Mutational analysis of a minibinder against the Sigma D regulator

The target is the Sigma D regulator from Gammaproteobacteria.

Target sequence: MLTEVKSTIDEWGNVDKMISRWLLERQELIVLYCKVDGLKQFSTQDTPISVRVQALCDVLIDYVSAGHFEVYQLLMKEAEQFDDDYHKTIDRIFPLIQQSTELALDFNDRYCSAELCEKNLEQLARDLNKLGVKMVERFDLEDQLIDTLHNCHRDMVA

Starting binder sequence: PPAQVTEEMLERLLAIFARVRRRGEEPTPDEQRALDEFEPVAIAEFRQAQATGQLGAALRRLR

Computed backbone of the complex, before any changes:
């Protein structure tokens, strides 16, 4: 009993650290988006737009990949350990997350190099807007997953 | 007045990311608070721009 309680606390804490690192990457993704979006005019010595878009693409792909291959797997494993009925939530949310992943992959395919950025520059504003809308929706869904499959257990293990 | 994303915020966060990702260091508690406060501000600002039709206008002005 005491050993099982301590092991559960350690596992919850390890998952919490992994989520925190992943959400740090989300913060970087949002920062890089803001630097490309041009919503605010910053200093005149900005790096070229293609370099900024490539940095965005790199973090975007890392973020969506870590979601599918690490974070969502950890959340489902935790839900099983706490005997949560998570299947309806997953069935509703994952198809929507997958749509945003496909849009992120399409964006990367069009902008991941300086040559591609130059070729597709006239479409960049529209594609960036589409990306932003879909990623904000994805973040809301991911926050629902984290809240219902992980954060709700905090008081049980604290 | 509503909080907005500022250049100072972005530069501070970029410095945190460079240190943490390049060197594998952890954010300090003050840095973690800045990270936690940033996302809601950025998302709210994006949603306001979406609602008022201002998405993409800044990029068109760059060219």
């Amino acid at each position: 009993m005491l050993t099982e309680v301590k092991s559960t606390i350690d596992e919850w804490g390890n998952v919490d650290k992994m989520i925190s690192r992943w959400l740090l990457e989300r913060q970087e993704l949002i920062v890089l988006y803001c630097k490309v979006d041009g919503l605010k005019q910053f200093s005149t010595q900005d790096t070229p737009i293609s370099v900024r878009v490539q940095a965005l693409c790199d973090v975007l792909i890392d973020y969506v990949s870590a979601g599918h291959f690490e974070v969502y797997q950890l959340l489902m494993k935790e839900a099983e350990q706490f005997d949560d009925d998570y299947h309806k939530t997953i069935d509703r949310i994952f198809p929507l997350i997958q749509q945003s992943t496909e849009l992120a992959l399409d964006f990367n395919d069009r902008y991941c190099s300086a040559e591609l950025c130059e070729k597709n520059l006239e479409q960049l504003a529209r594609d960036l807007n589409k990306l932003g809308v879909k990623m904000v929706e994805r973040f809301d869904l991911e926050d629902q997953l984290i809240d219902t499959l992980h954060n709700c257990h905090r008081d049980m293990v604290a | 007045p509503p909080a907005q994303v500022t250049e100072e915020m972005l530069e501070r966060l970029l410095a945190i990311f460079a240190r943490v990702r390049r060197r594998g260091e952890e954010p300090t508690p003050d840095e973690q608070r800045a990270l936690d406060e940033f996302e809601p501000v950025a998302i709210a600002e994006f949603r306001q721009a979406q609602a008022t039709g201002q998405l993409g206008a800044a990029l068109r002005r760059l060219r």

All structures and outcomes here are computed predictions, with no assay behind them.

Trial 1. L35E replaces a helix 2 leucine that rests against target L24 and Q27. The variant is predicted to bind far less tightly than the starting design, which remains the template (the best design so far). It cannot be placed reliably on the target, so its contacts are unknown. Glutamate probably suits this site poorly because it puts a charge against the nonpolar side chain of target L24.

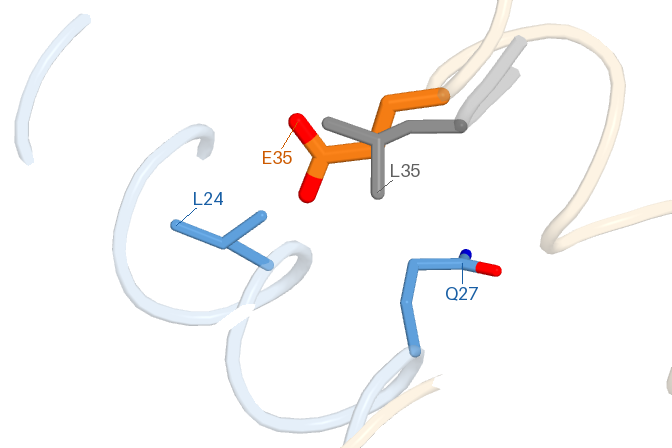
L35E laid onto the earlier design's pose, with the old side chain gray, the new one orange and target L24 and Q27 blue. Dashes in these pictures mark polar contacts in a single prediction; the text goes by what most predictions agree on, which may be fewer bonds.

Trial 2. R23S/Q48Y changes one residue in helix 1 and one in helix 2, neither in consistent contact with the target. The pair makes the design bind better in the prediction and is carried forward. The new residues also lack persistent contacts. Elsewhere, binder L55 reaches target L39 and binder R61 hydrogen-bonds to the backbone of target G38, while salt bridges to target E25 and K35 disappear. The benefit may be indirect and cannot be assigned to either mutation.

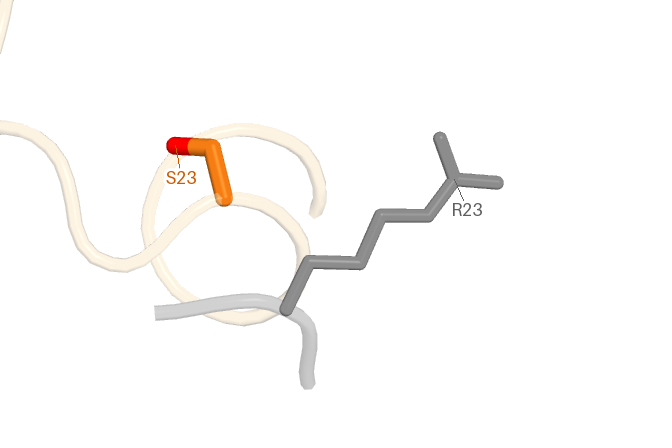
R23S, with no target residue close enough to be drawn.

Trial 3. L13A shortens a helix 1 side chain that lies against target V31. The predicted call is better, and this variant becomes the template. Alanine still touches target V31. Binder E11, L14 and P27 gain contacts with target T44, K35 and L24, respectively, while binder V20 and L35 lose theirs with target L24. The smaller residue may let helix 1 settle more favorably against the target.

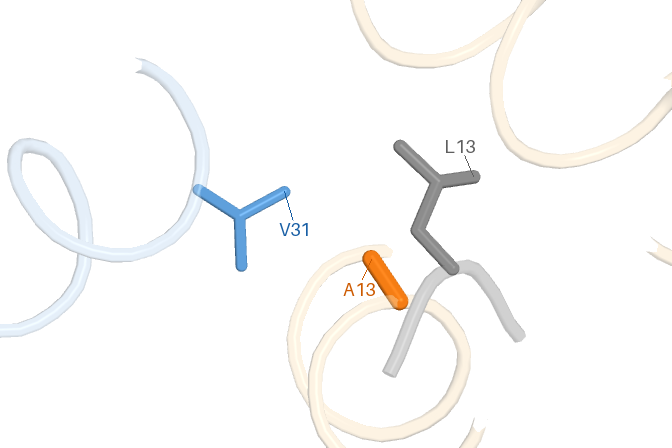
L13A beside target V31.

Trial 4. E7D shortens a helix 1 glutamate that contacts target F42 and hydrogen-bonds to target S43, including its backbone. Predicted binding resembles that of the template, which is retained. Aspartate only grazes target K40, Q41 and F42, suggesting that the hydrogen bonds to this loop contribute little.

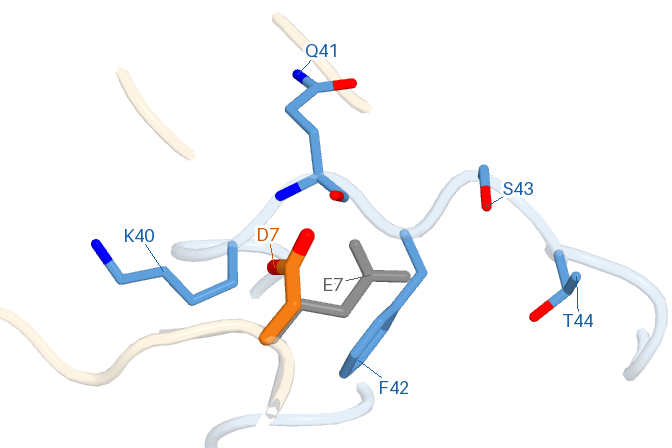
E7D with target K40, Q41, F42, S43 and T44.

Trial 5. L59M/R63M alters a helix 3 leucine touching target A125 and the terminal arginine, which brushes target E122. The variant is predicted to bind about as tightly as the template and is not kept. Binder M59 contacts target D37 and A125, and binder M63 just reaches target L124. Methionine plausibly fills the same nonpolar role as leucine, while the terminus stays peripheral.

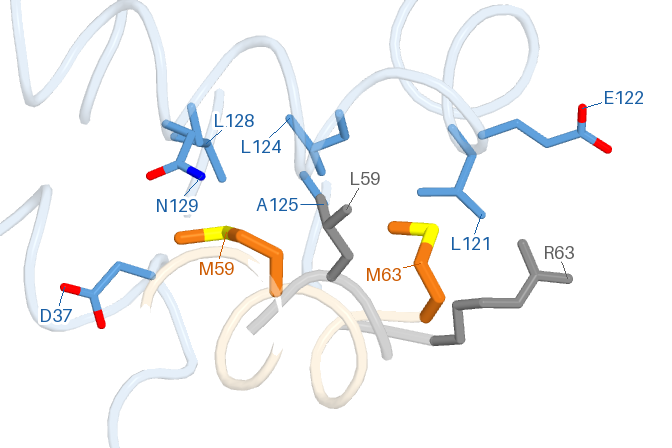
L59M/R63M with target residues including D37, E122, L124 and A125.

Trial 6. V5N replaces a valine in the N-terminal loop that lightly touches target K40 and F42. The mutation worsens predicted binding and is discarded. Asparagine makes no lasting contact, the binder shifts, and the contact between binder F38 and target I30 is among those lost. A nonpolar residue here may help position the binder despite its marginal direct contact.

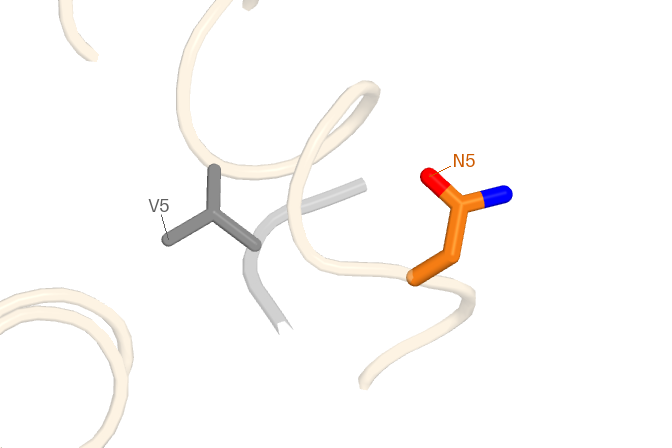
V5N, with the old binder laid onto the new pose and no target residue near enough to be drawn.

Trial 7. E39D/I43Q changes two helix 2 residues that both touch target I30; the glutamate also hydrogen-bonds to target Q27. The predicted call is far worse, so the template stands. In a shifted pose, binder D39 touches target Q27 without the hydrogen bond, and binder Q43 still meets target I30. Shorter reach at position 39 or added polarity against a hydrophobic surface could be responsible, but the trial does not separate them.

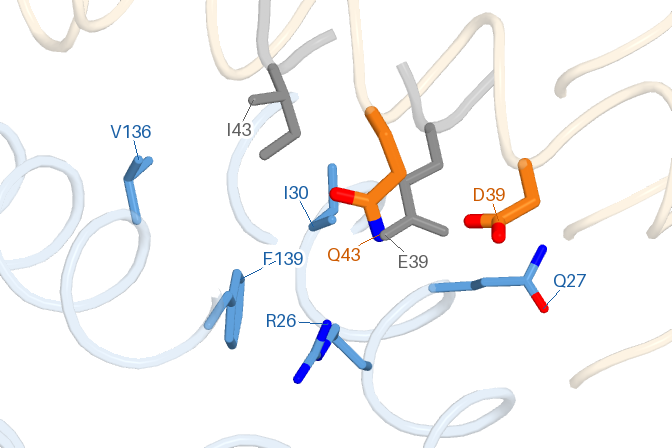
E39D/I43Q with target R26, Q27, I30, V136 and F139.

Trial 8. L55D replaces a helix 3 leucine that leans on target N129 and hydrogen-bonds to it through the binder backbone. Computed binding is similar to that of the template, and leucine stays. Aspartate also touches and hydrogen-bonds to target N129, which gains a hydrogen bond from binder Q50. The polar amide of this target residue probably makes a charged neighbor acceptable.

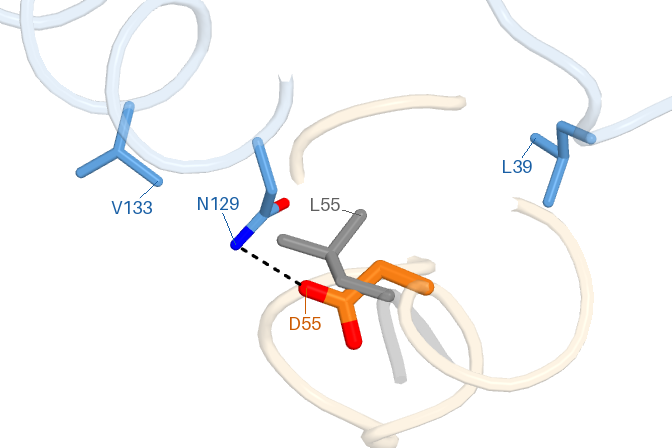
L55D with target L39, N129 and V133.

Trial 9. E7V removes the helix 1 carboxylate from a residue that engages target F42 and S43. The variant is expected to bind about as tightly as the template, which is unchanged. Valine lies against target K40 and F42, and its side chain cannot form hydrogen bonds. Together with E7D, this suggests that position 7 needs neither its charge nor its bonds to target S43.

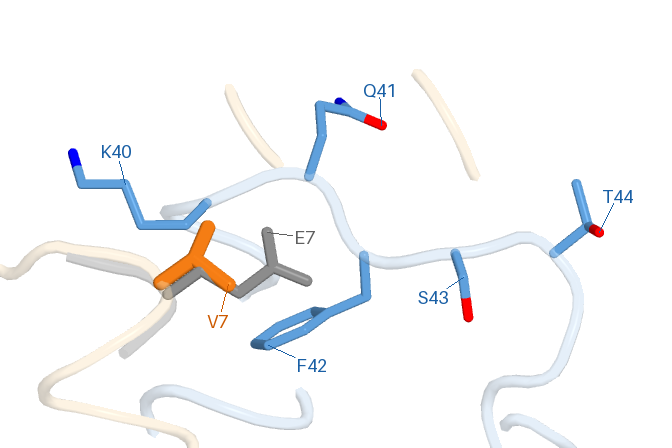
E7V beside the target loop from K40 to T44.

Trial 10. I43W enlarges a helix 2 residue that sits against target I30. The mutation makes predicted binding worse and is dropped. Tryptophan spans target I30, V136 and F139, but binder E39 loses its packing against target Q27, as does binder R47 against target V136 and binder L10 against target C34. The bulky ring seems to gain its contacts at the expense of the wider fit.

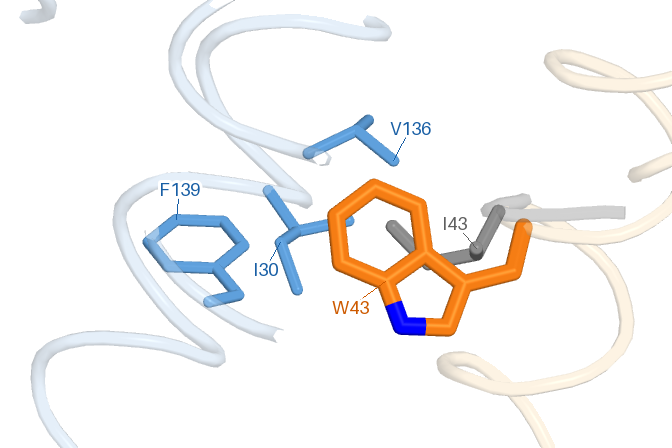
I43W with target I30, V136 and F139.

Trial 11. R47I/A49V changes two helix 2 residues: the arginine touches target V136 and forms a salt bridge with target D140, and the alanine skims target L39. The predicted call is no real difference, and neither mutation is kept. Binder I47 retains the contact with target V136, and binder V49 rests on target L39. Either the salt bridge matters little or gains elsewhere offset its loss.

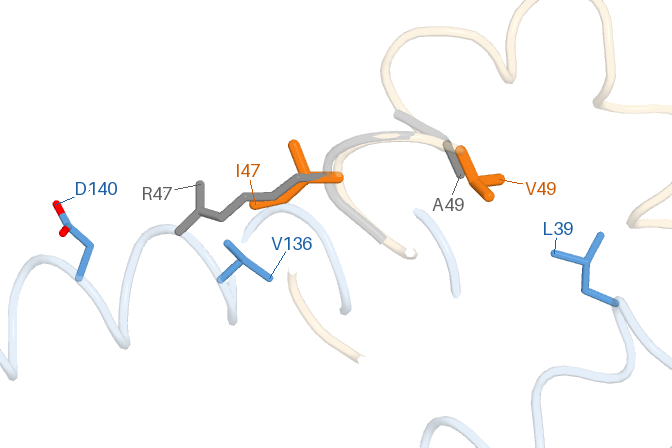
R47I/A49V with target L39, V136 and D140.

Trial 12. L14E puts a charge in helix 1 where leucine contacts target V31 and K35. Modelled binding is close to that of the template, which is retained. Glutamate gives up target V31 but forms a salt bridge with target K35, and binder L10 now touches both. The complementary lysine and the added packing probably compensate for the lost hydrophobic contact.

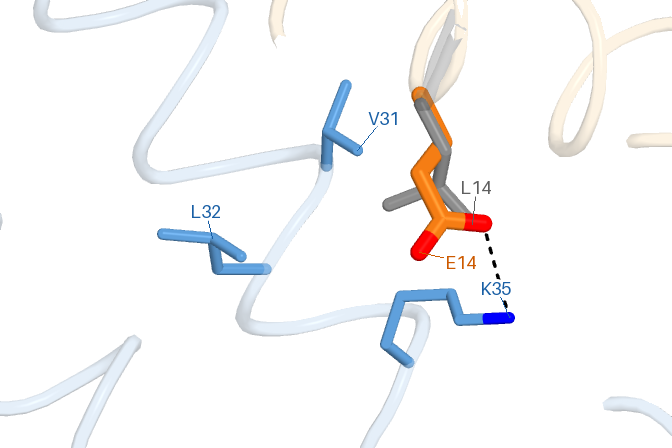
L14E with target V31, L32 and K35.

Trial 13. Q32Y/R61W replaces a helix 2 glutamine hydrogen-bonded to target Q27 and a helix 3 arginine hydrogen-bonded to the backbone of target L39. The variant is predicted to bind far less tightly than the template and is rejected. No dependable arrangement of the complex emerges. Lost hydrogen bonds or aromatic bulk could explain this, and neither mutation can be singled out.

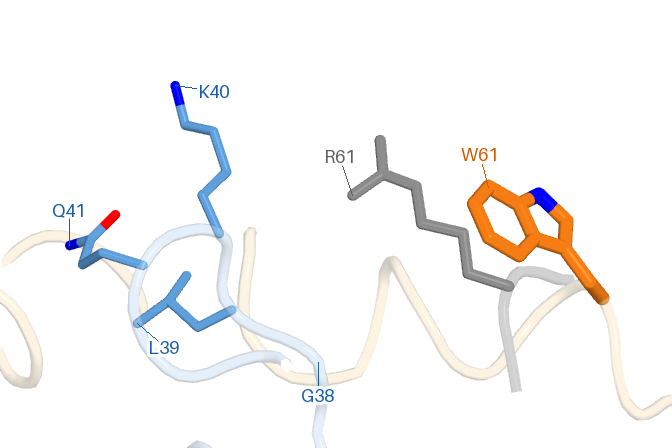
R61W with target G38, L39, K40 and Q41.

Trial 14. E39Q neutralizes the helix 2 glutamate that hydrogen-bonds to target Q27 and touches target I30. The mutation leaves predicted binding essentially unchanged and is not adopted. Glutamine preserves both interactions, so the charge appears dispensable. Length may matter more, although the shorter aspartate appears only alongside I43Q.

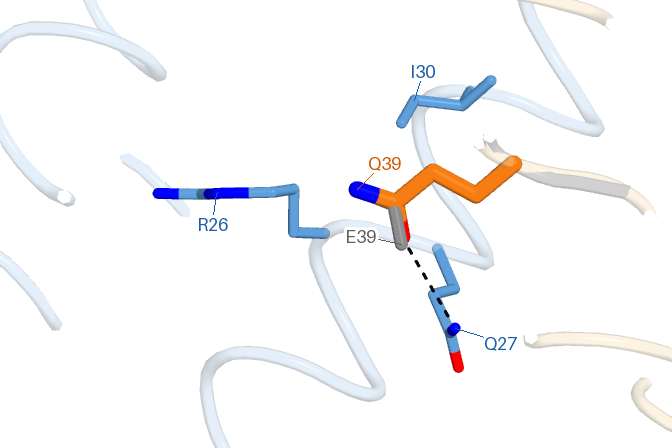
E39Q with target R26, Q27 and I30.

Trial 15. L10S/A49M changes a helix 1 leucine seated against target C34 and F42 and a helix 2 alanine in slight contact with target L39. The predicted call is far worse, and the template stands. The binder's placement is too uncertain to assign contacts. Serine may remove a hydrophobic anchor, or methionine may crowd the target loop; their effects are not separated.

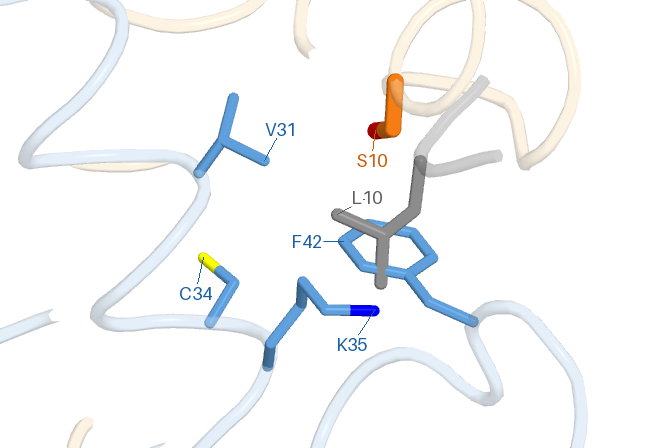
L10S with target V31, C34, K35 and F42.

Trial 16. A58Y adds an aromatic ring in helix 3 where alanine touches target L39. Predicted binding resembles that of the template, so alanine stays. Tyrosine contacts target D37, L39 and N129. There seems to be room for a large residue, but covering this partly polar surface brings no clear benefit.

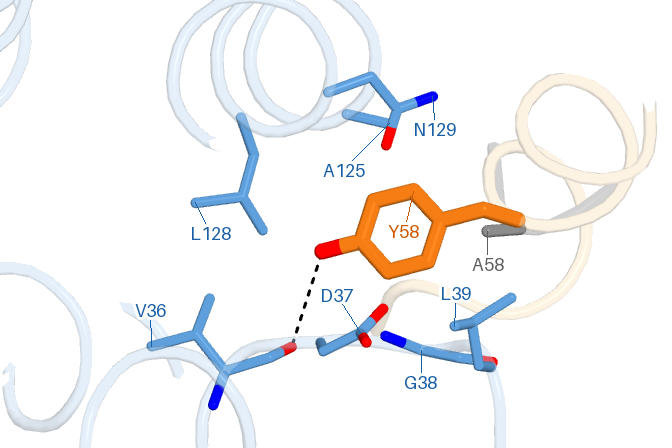
A58Y with target residues including D37, L39 and N129.

Trial 17. V5I/A13L enlarges the loop valine that grazes target K40 and F42 and restores leucine in helix 1, where alanine touches target V31. The pair makes predicted binding far worse and is discarded. Binder I5 brushes target C34, K40 and F42, and binder L13 contacts target V31, while binder Q32 and D36 lose their hydrogen bonds to target Q27. Trial 3 suggests that the leucine contributes to the decline, though V5I may add to it.

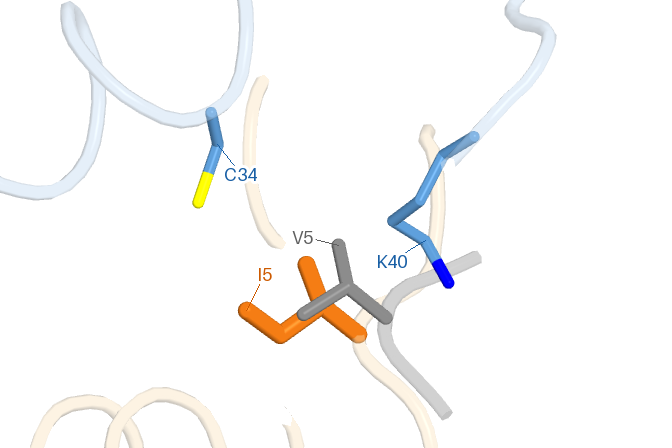
V5I with target C34 and K40.

The best design overall is the trial 3 variant, L13A/R23S/Q48Y, which is predicted to bind far better than the starting design and has a confidently modelled interface.

Final binder sequence: PPAQVTEEMLERALAIFARVRRSGEEPTPDEQRALDEFEPVAIAEFRYAQATGQLGAALRRLR

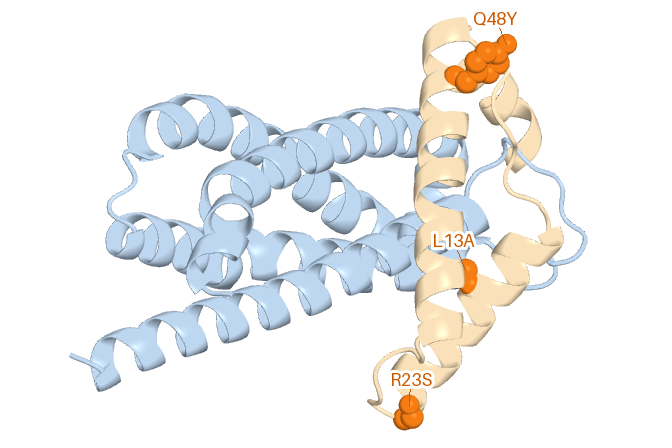
The final complex, with the target pale blue, the binder pale orange and side chains that differ from the start as orange spheres.

The predictions favor a binder that covers target L24, I30, V31, C34 and F42 with nonpolar side chains, here chiefly binder L10, L14, F17, F38 and I43. Binder F46 extends this surface to target Y33, V133 and V136, though the roles of the binder's phenylalanines rest on contacts alone. Fit appears to count for more than size: alanine is preferred to leucine at binder position 13, and isoleucine to tryptophan at 43. Binder S23 and Y48 are favored as a pair, for reasons their contacts do not explain.

Among polar contacts, the predictions favor keeping side chains at binder positions 32, 36 and 39 that can hydrogen-bond to target Q27, although the evidence comes from paired mutations. Glutamate or glutamine serves at 39. Binder positions 7 and 58 tolerate the alternatives tried, and acidic residues are accepted at 14 and 55, where target K35 and N129 offer partners. The predictions disfavor glutamate at binder position 35 and asparagine at 5, as well as the pairs E39D/I43Q, Q32Y/R61W, L10S/A49M and V5I/A13L.